Fitting a nanobody to a YkgJ family protein

The site posed a problem of mixed chemistry. Acidic side chains, which are costly to bury without a polar partner, lay among leucines and aromatic rings, which favor an oily cover. The target was an archaeal YkgJ family cysteine cluster protein, and the binder was a nanobody. Every structure and outcome here reflected a computer model's judgment of the interface, and none was measured at the bench.

Target sequence: MKCSRCGLCCHNTEMLLSSGDIARLEALGYNREDFMVTTVEGFHQLRNINGKCFFYNGGCSVYSSRPEGCSYYPIVLNFDRKSCLVDKECPNHHTVTKREIREKCKKLKALYREILKEVLNGHFQKYQKSVV

Starting nanobody: EVQLVESGGGLVQPGGSLTLSCAASGFISEDRRWAWYRQAPGKKRELVAGITFLGITKYMDSVKGRFTISRDNAKNSVYLQMNSLRAEDTAVYYCATRSLFFGLTRGEDGFDLWGQGTLVTVSS

Backbone model:
């Protein structure tokens, strides 16, 4: 896939962040409270300001260090968590190869499982705190 | 192709109760959010109640204490128990579900799978 860095994927994004994504962005000097929000379940996702990702400035200002899920776009995980699709909202979606879909879909599934495990661990700790 | 099928709507007197059910016709991942929406004639569709895969619920203010959302993952089903019904609860009720991870928002409020609706009439 050839990305033109047009920034369209940075509009109204719900891209989830792993702990590794957060740490990488903090290493660049950003405060996590500025670039992310936490859902009621405990998922961390990119913050939007006026319909645009916090890092949007005519394109992604942290492109080389962008969240792992953003690096796989326009390949996104389907709602069944078993397959992927190519998001046609990306102007360059036609440049995605079948090999790229297969390889990145495997990585997307692994990323989702990692993020879900982090959320469930956080939920478990909340129950432990209420008991203690 | 997965379909959501609502049931349990009907005519009820003020102060009465109804239980709405919504079932998925096929496989659906357990990590989804579920919601009930309603639309009264001439009004915009509004969120009534939501439930996460962790069982965390939310309600619109006018139904708090009267309505209870619940889910049964084994049956791929979500329920809305409606008590102390009022005339203003008259609407078509829709169930909906959304994925939690999906780079860009799709559909209304990110809900990408909707039922056909079930009519609830609270009539004097």
């Amino acid at each position: 896939m050839k990305c033109s860095r047009c920034g369209l994927c940075c509009h109204n994004t719900e891209m989830l962040l792993s702990s590794g994504d957060i740490a990488r962005l903090e290493a660049l000097g950003y405060n996590r409270e500025d670039f992310m929000v936490t859902t009621v379940e405990g998922f961390h996702q990119l913050r939007n300001i006026n319909g645009k990702c916090f890092f949007y400035n005519g394109g992604c200002s942290v492109y080389s260090s962008r969240p792992e899920g953003c690096s796989y776009y326009p390949i996104v995980l389907n709602f069944d968590r078993k397959s992927c699709l190519v998001d046609k909202e990306c102007p360059n979606h036609h440049t995605v190869t079948k090999r790229e879909i297969r390889e990145k879909c495997k990585k997307l599934k692994a990323l989702y499982r990692e993020i879900l495990k982090e959320v469930l661990n956080g939920h478990f700790q909340k129950y432990q705190k209420s008991v203690v | 192709e997965v379909q959501l099928v609502e049931s349990g709507g009907g005519l009820v007197q003020p102060g009465g109760s109804l239980t709405l059910s919504c079932a998925a016709s096929g496989f659906i991942s357990e990590d989804r959010r579920w919601a009930w929406y309603r639309q009264a004639p001439g009004k915009k569709r509004e969120l009534v109640a939501g439930i996460t895969f962790l069982g965390i619920t939310k309600y619109m203010d006018s139904v708090k204490g009267r309505f209870t959302i619940s889910r049964d993952n084994a049956k791929n089903s979500v329920y809305l128990q409606m008590n102390s019904l009022r005339a203003e609860d008259t609407a078509v009720y829709y169930c909906a579900t959304r994925s939690l991870f999906f780079g860009l928002t799709r559909g209304e409020d990110g809900f990408d799978l909707w039922g056909q609706g079930t009519l609830v009439t609270v009539s004097s």

Numbering ran sequentially along each chain, without an antibody scheme. At the start, the binder's R33, R98 and D31 formed salt bridges with target E41, E14 and R81, respectively, while its F53 and F101 covered hydrophobic patches. Each step applied one or more swaps to the best design so far.

1. R33L, in CDR1, scored far below the starting design. The arginine had paired with target E41, and leucine could offer that carboxylate neither charge nor a side-chain hydrogen bond. The lost salt bridge was the likely cause, although the variant could not be placed reliably.

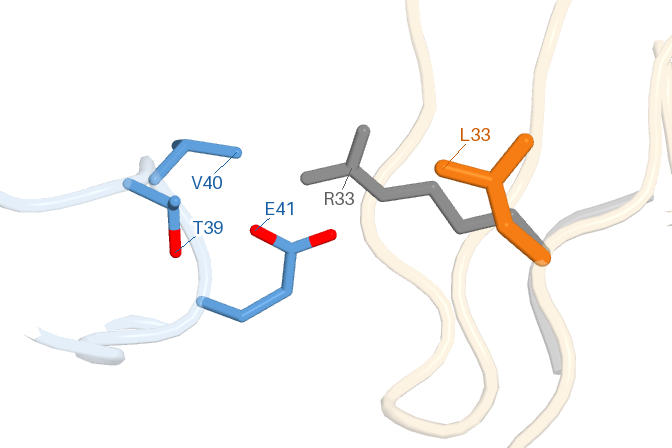
R33L is shown near target T39, V40 and E41, with the old side chain gray, the new one orange and target residues blue. The close-ups each come from a single predicted structure, whose polar contacts are dashed; the discussion ignores those that don't recur across predictions.

2. S99R, in CDR3, was inferior to the start by the score. The small serine had rested against target F79. A long cation may have been crowded there, or repelled by nearby target R81, but the new arrangement was too uncertain to tell.

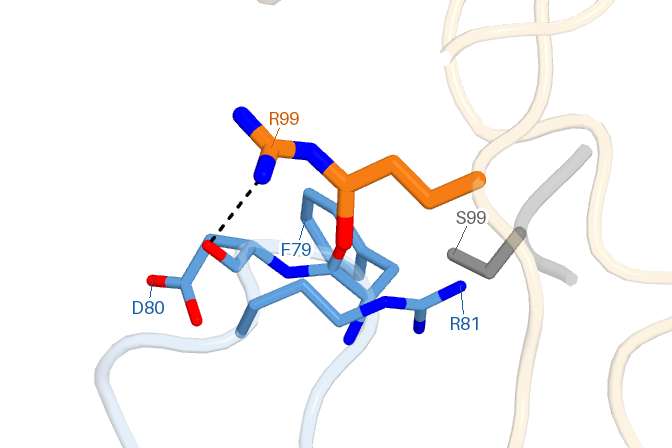
S99R is shown with target F79, D80 and R81.

3. F53M/L54M/F101I scored far below the start. In CDR2, F53 had lain against target E41, F43, L116 and L120, and its neighbor L54 against target E41 and H123. In CDR3, F101 had met target L16, L77, L108 and Y112. No dependable pose emerged. All three swaps stayed hydrophobic, which suggested that shape mattered too, though none could be blamed individually.

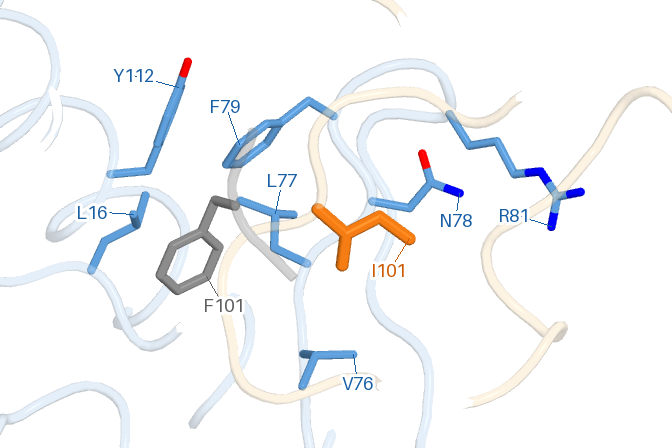
F101I is shown among target residues including L16, L77 and Y112.

4. S29N/F53E/R106I was expected to hurt the starting design badly. Binder S29 had hydrogen-bonded to the backbone of target F79, while binder R106 had only grazed target E89. The new contacts were unresolved. One plausible liability was the glutamate at binder position 53, which would bring negative charge to an oily patch beside target E41.

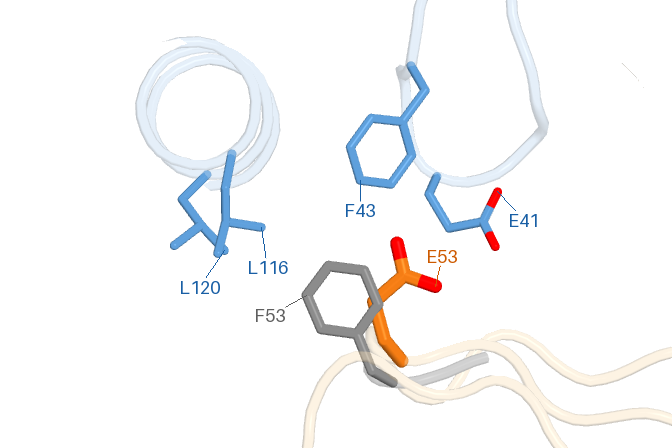
F53E is laid onto the earlier design's pose beside target E41, F43, L116 and L120.

5. S29L/L54G/S99T was far inferior to the start by the score. The swaps removed the hydroxyl that had bonded to target F79, deleted a side chain that had touched target E41 and H123, and added a branch beside target F79. Any of these might have contributed, and there was no trustworthy structure to inspect.

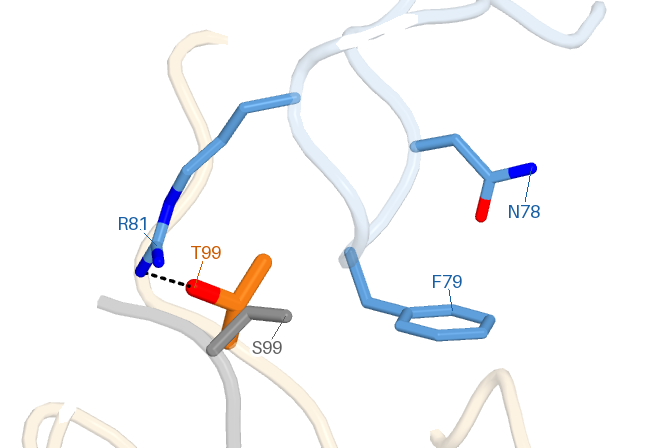
S99T is shown with target N78, F79 and R81.

6. T105V, in CDR3, scored above the start and became the best design so far. Threonine had hydrogen-bonded to target E14. Valine, similarly shaped but nonpolar, leaned against that residue and made a main-chain hydrogen bond with target N12. Elsewhere, binder F102 took over target L16 and Y112 from binder F101, and binder L100 gained a backbone hydrogen bond to target R81. The benefit may therefore have come from the loop settling differently.

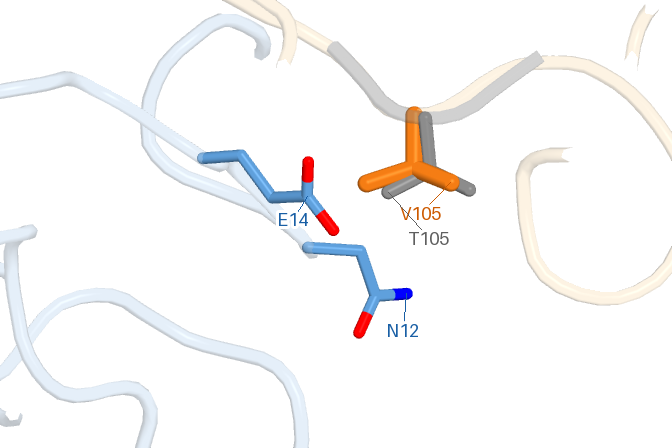
T105V is shown with target N12 and E14.

7. F27L/R33F/F101R scored far below the T105V design. Binder F27 had touched target K82, binder R33 had paired with target E41, and binder F101 had made a backbone hydrogen bond to target E14. The variant had no credible placement. Losing the salt bridge echoed step 1, although the other swaps could have added to the cost.

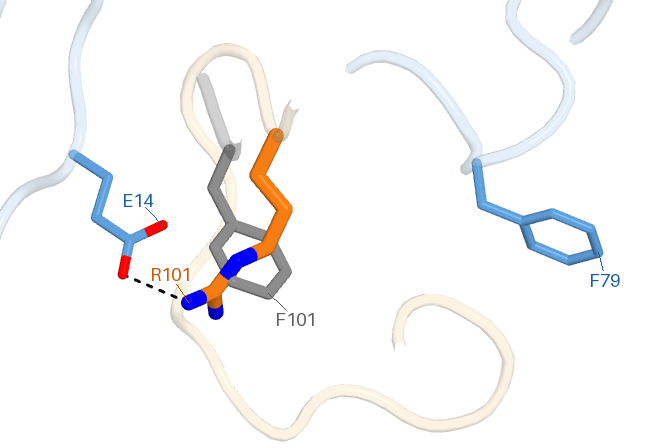
F101R is shown with target E14 and F79.

8. R33Q/S99F/F102N was expected to hurt the T105V design severely. Glutamine lacked the charge that had matched target E41, and phenylalanine added bulk where serine had just brushed target F79 and R81. Polar asparagine replaced a ring nestled among target L16, L77, L111, Y112 and I115. Each was a plausible cost, but the resulting contacts remained uncertain.

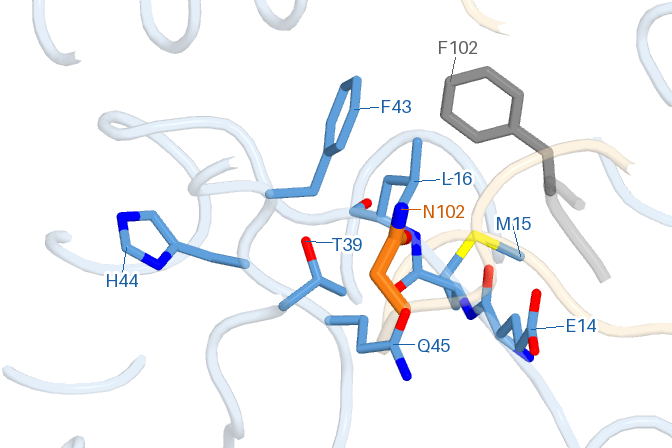
F102N is laid onto the earlier design's pose near target E14, M15, L16 and F43.

9. D31Y, in CDR1, was far inferior to the T105V design by the score. Aspartate had formed a salt bridge with target R81 and touched target Y112. Tyrosine gave up that charge and added a large, rigid ring, perhaps with nothing to compensate. No reliable pose was available to test that reading.

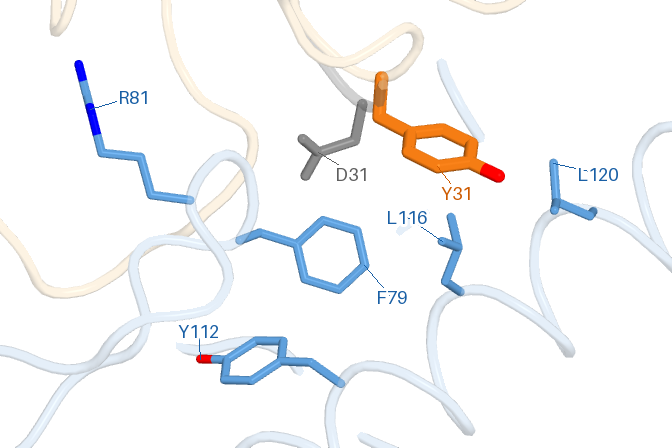
D31Y is shown near target F79, R81 and Y112.

10. T52N/F101R/G103S scored far below the T105V design. Binder T52 had rested on target E41, binder F101 had a backbone hydrogen bond to target E14, and binder G103 had such bonds to target T13 and E14. The variant's position was unclear. Serine may have strained a conformation suited to glycine, but that swap was not tested alone.

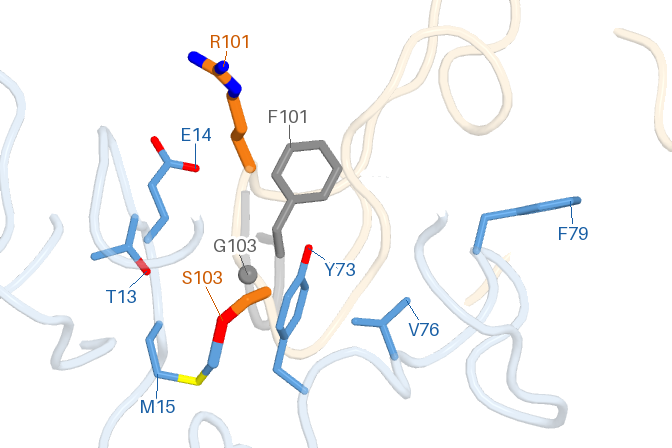
G103S and F101R are shown near target T13, E14, M15 and F79.

11. F101M/L104S/R106M, all in CDR3, was expected to hurt the T105V design greatly. Binder F101 lost its ring, binder L104 lost the side chain that had met target C9 and E89, and binder R106 lost the charge that had paired with target D87. Poorer packing and the missing salt bridge were both possible causes, with no firm structure to separate them.

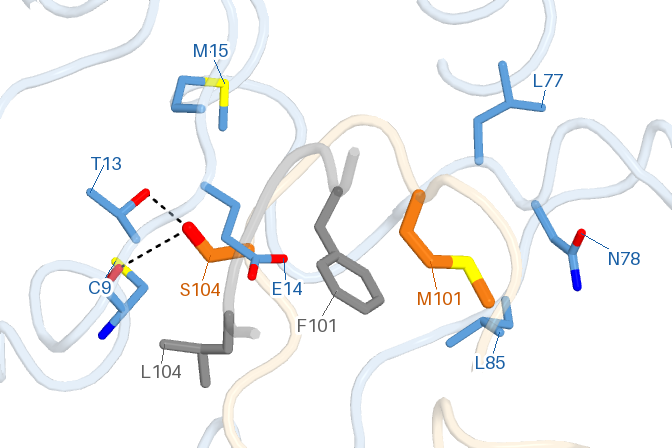
L104S and F101M are shown near target C9, E14, M15 and L77.

12. D31L/L104G/V105P was superior to the T105V design by the score, and all three swaps were carried forward. The pose shifted. Binder position 31 left target R81 and Y112 and, as leucine, lay against target Y127 and S130, so its salt bridge was dispensable in this combination. Binder position 104 traded contact with target C9 and E89 for a main-chain hydrogen bond with target E14. Binder P105 sat against target C9 and Y73, whereas valine had met target N12 and E14. Flexible glycine beside rigid proline may have suited the turn, but the credit belonged to the set.

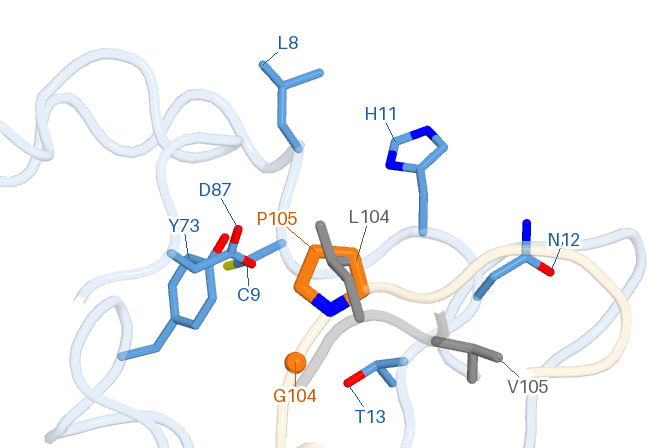
L104G and V105P are shown near target C9, N12, T13 and Y73.

13. F27V/F102P/P105I scored far below the step 12 design. Binder position 27 lost its faint touch on target D80. Binder position 102 moved from target V76 and D87 to target M15, L16 and Y112, while binder I105 found no lasting replacement for proline's contacts with target C9 and Y73. Binder E30 also lost its hydrogen bond to target S130. Relocating a proline may have reshaped CDR3 unfavorably despite the new packing.

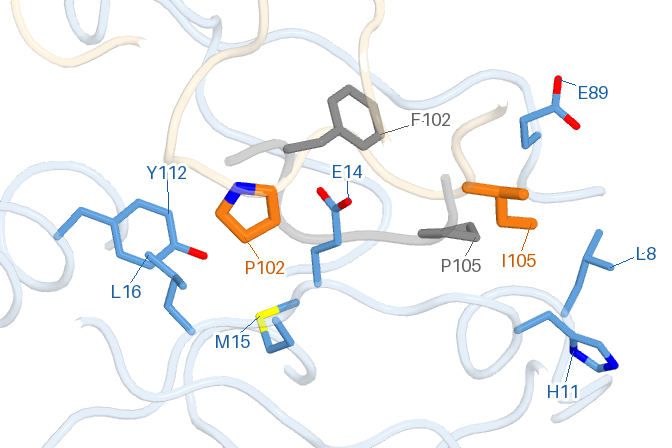
F102P and P105I are shown near target H11, M15, L16 and Y112.

14. I28L/G107A/D109P was expected to help the step 12 design, and the result became the best design so far. Binder position 28 only skimmed target D80 before and after, and binder positions 107 and 109 had no consistent target contact in either design. Direct contacts thus did not explain the gain. Binder R106, however, acquired a salt bridge with target E14, possibly because alanine and proline stiffened the loop or because a competing negative charge had gone.

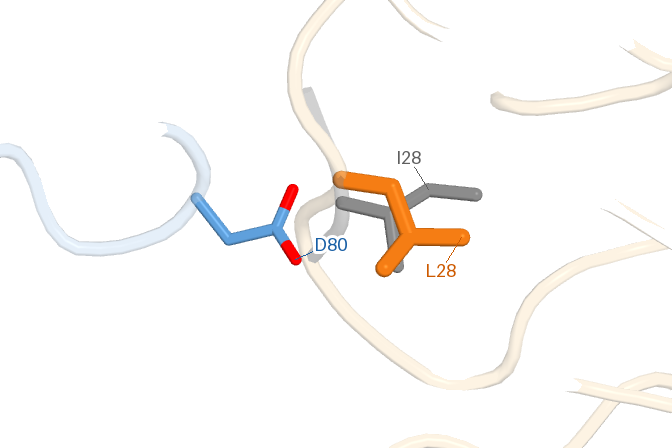
I28L is shown with target D80.

15. L54T, in CDR2, scored below the step 14 design and was not kept. Leucine had spanned target E41, L120 and Y127, whereas threonine scarcely reached the first of these. Binder L31 also lost touch with target Y127. The shorter, more polar side chain probably covered this patch less well.

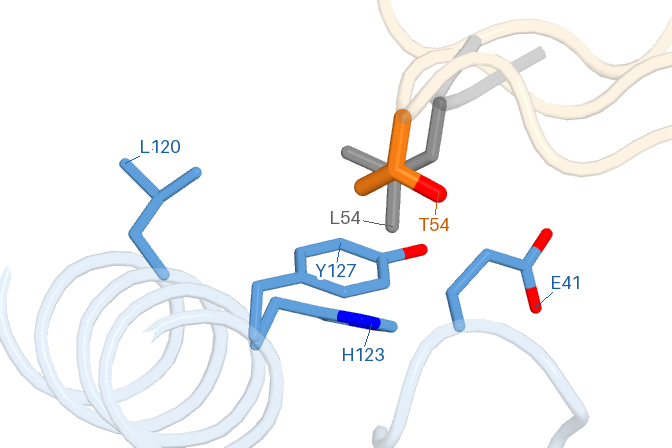
L54T is shown with target E41, L120, H123 and Y127.

The best design overall came from step 14 and carried I28L/D31L/L104G/T105P/G107A/D109P. It scored far above the start, and its interface was predicted with confidence.

Final nanobody: EVQLVESGGGLVQPGGSLTLSCAASGFLSELRRWAWYRQAPGKKRELVAGITFLGITKYMDSVKGRFTISRDNAKNSVYLQMNSLRAEDTAVYYCATRSLFFGGPRAEPGFDLWGQGTLVTVSS

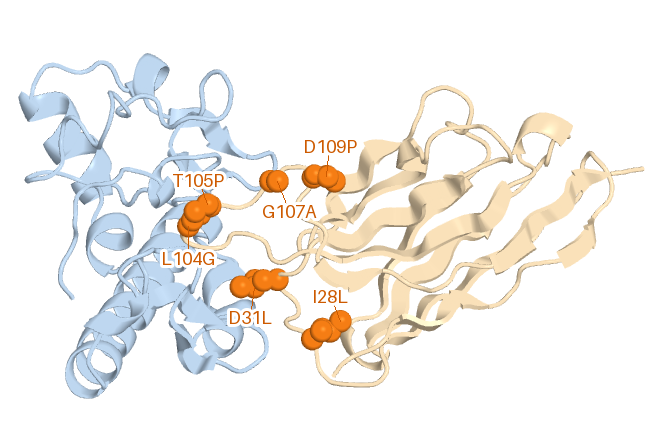
The final complex is shown with the target pale blue, the binder pale orange and side chains that differ from the start as orange spheres.

The predictions favored a binder that met the target's acids with arginines: binder R33 at target E41, binder R98 and R106 at target E14, and binder R32 at target D80. They also favored broad hydrophobic cover. The binder's aromatic F53 and its leucines at 31, 54 and 100 together covered target F43, F79, L120 and Y127, while its F101 and F102 rings met target L16, V76 and Y112. In CDR3, the preferred design had glycines at 103 and 104 bonding to the backbone of target E14, followed by a proline against target C9 and Y73.

Single swaps argued against a leucine in place of binder R33, and against arginine at 99, tyrosine at 31 or threonine at 54. Combined swaps warned, less specifically, against replacing the binder's phenylalanines at 53, 101 and 102. Overall, the predictions favored keeping the arginine pairs and aromatic rings in place while adjusting the loop residues around them.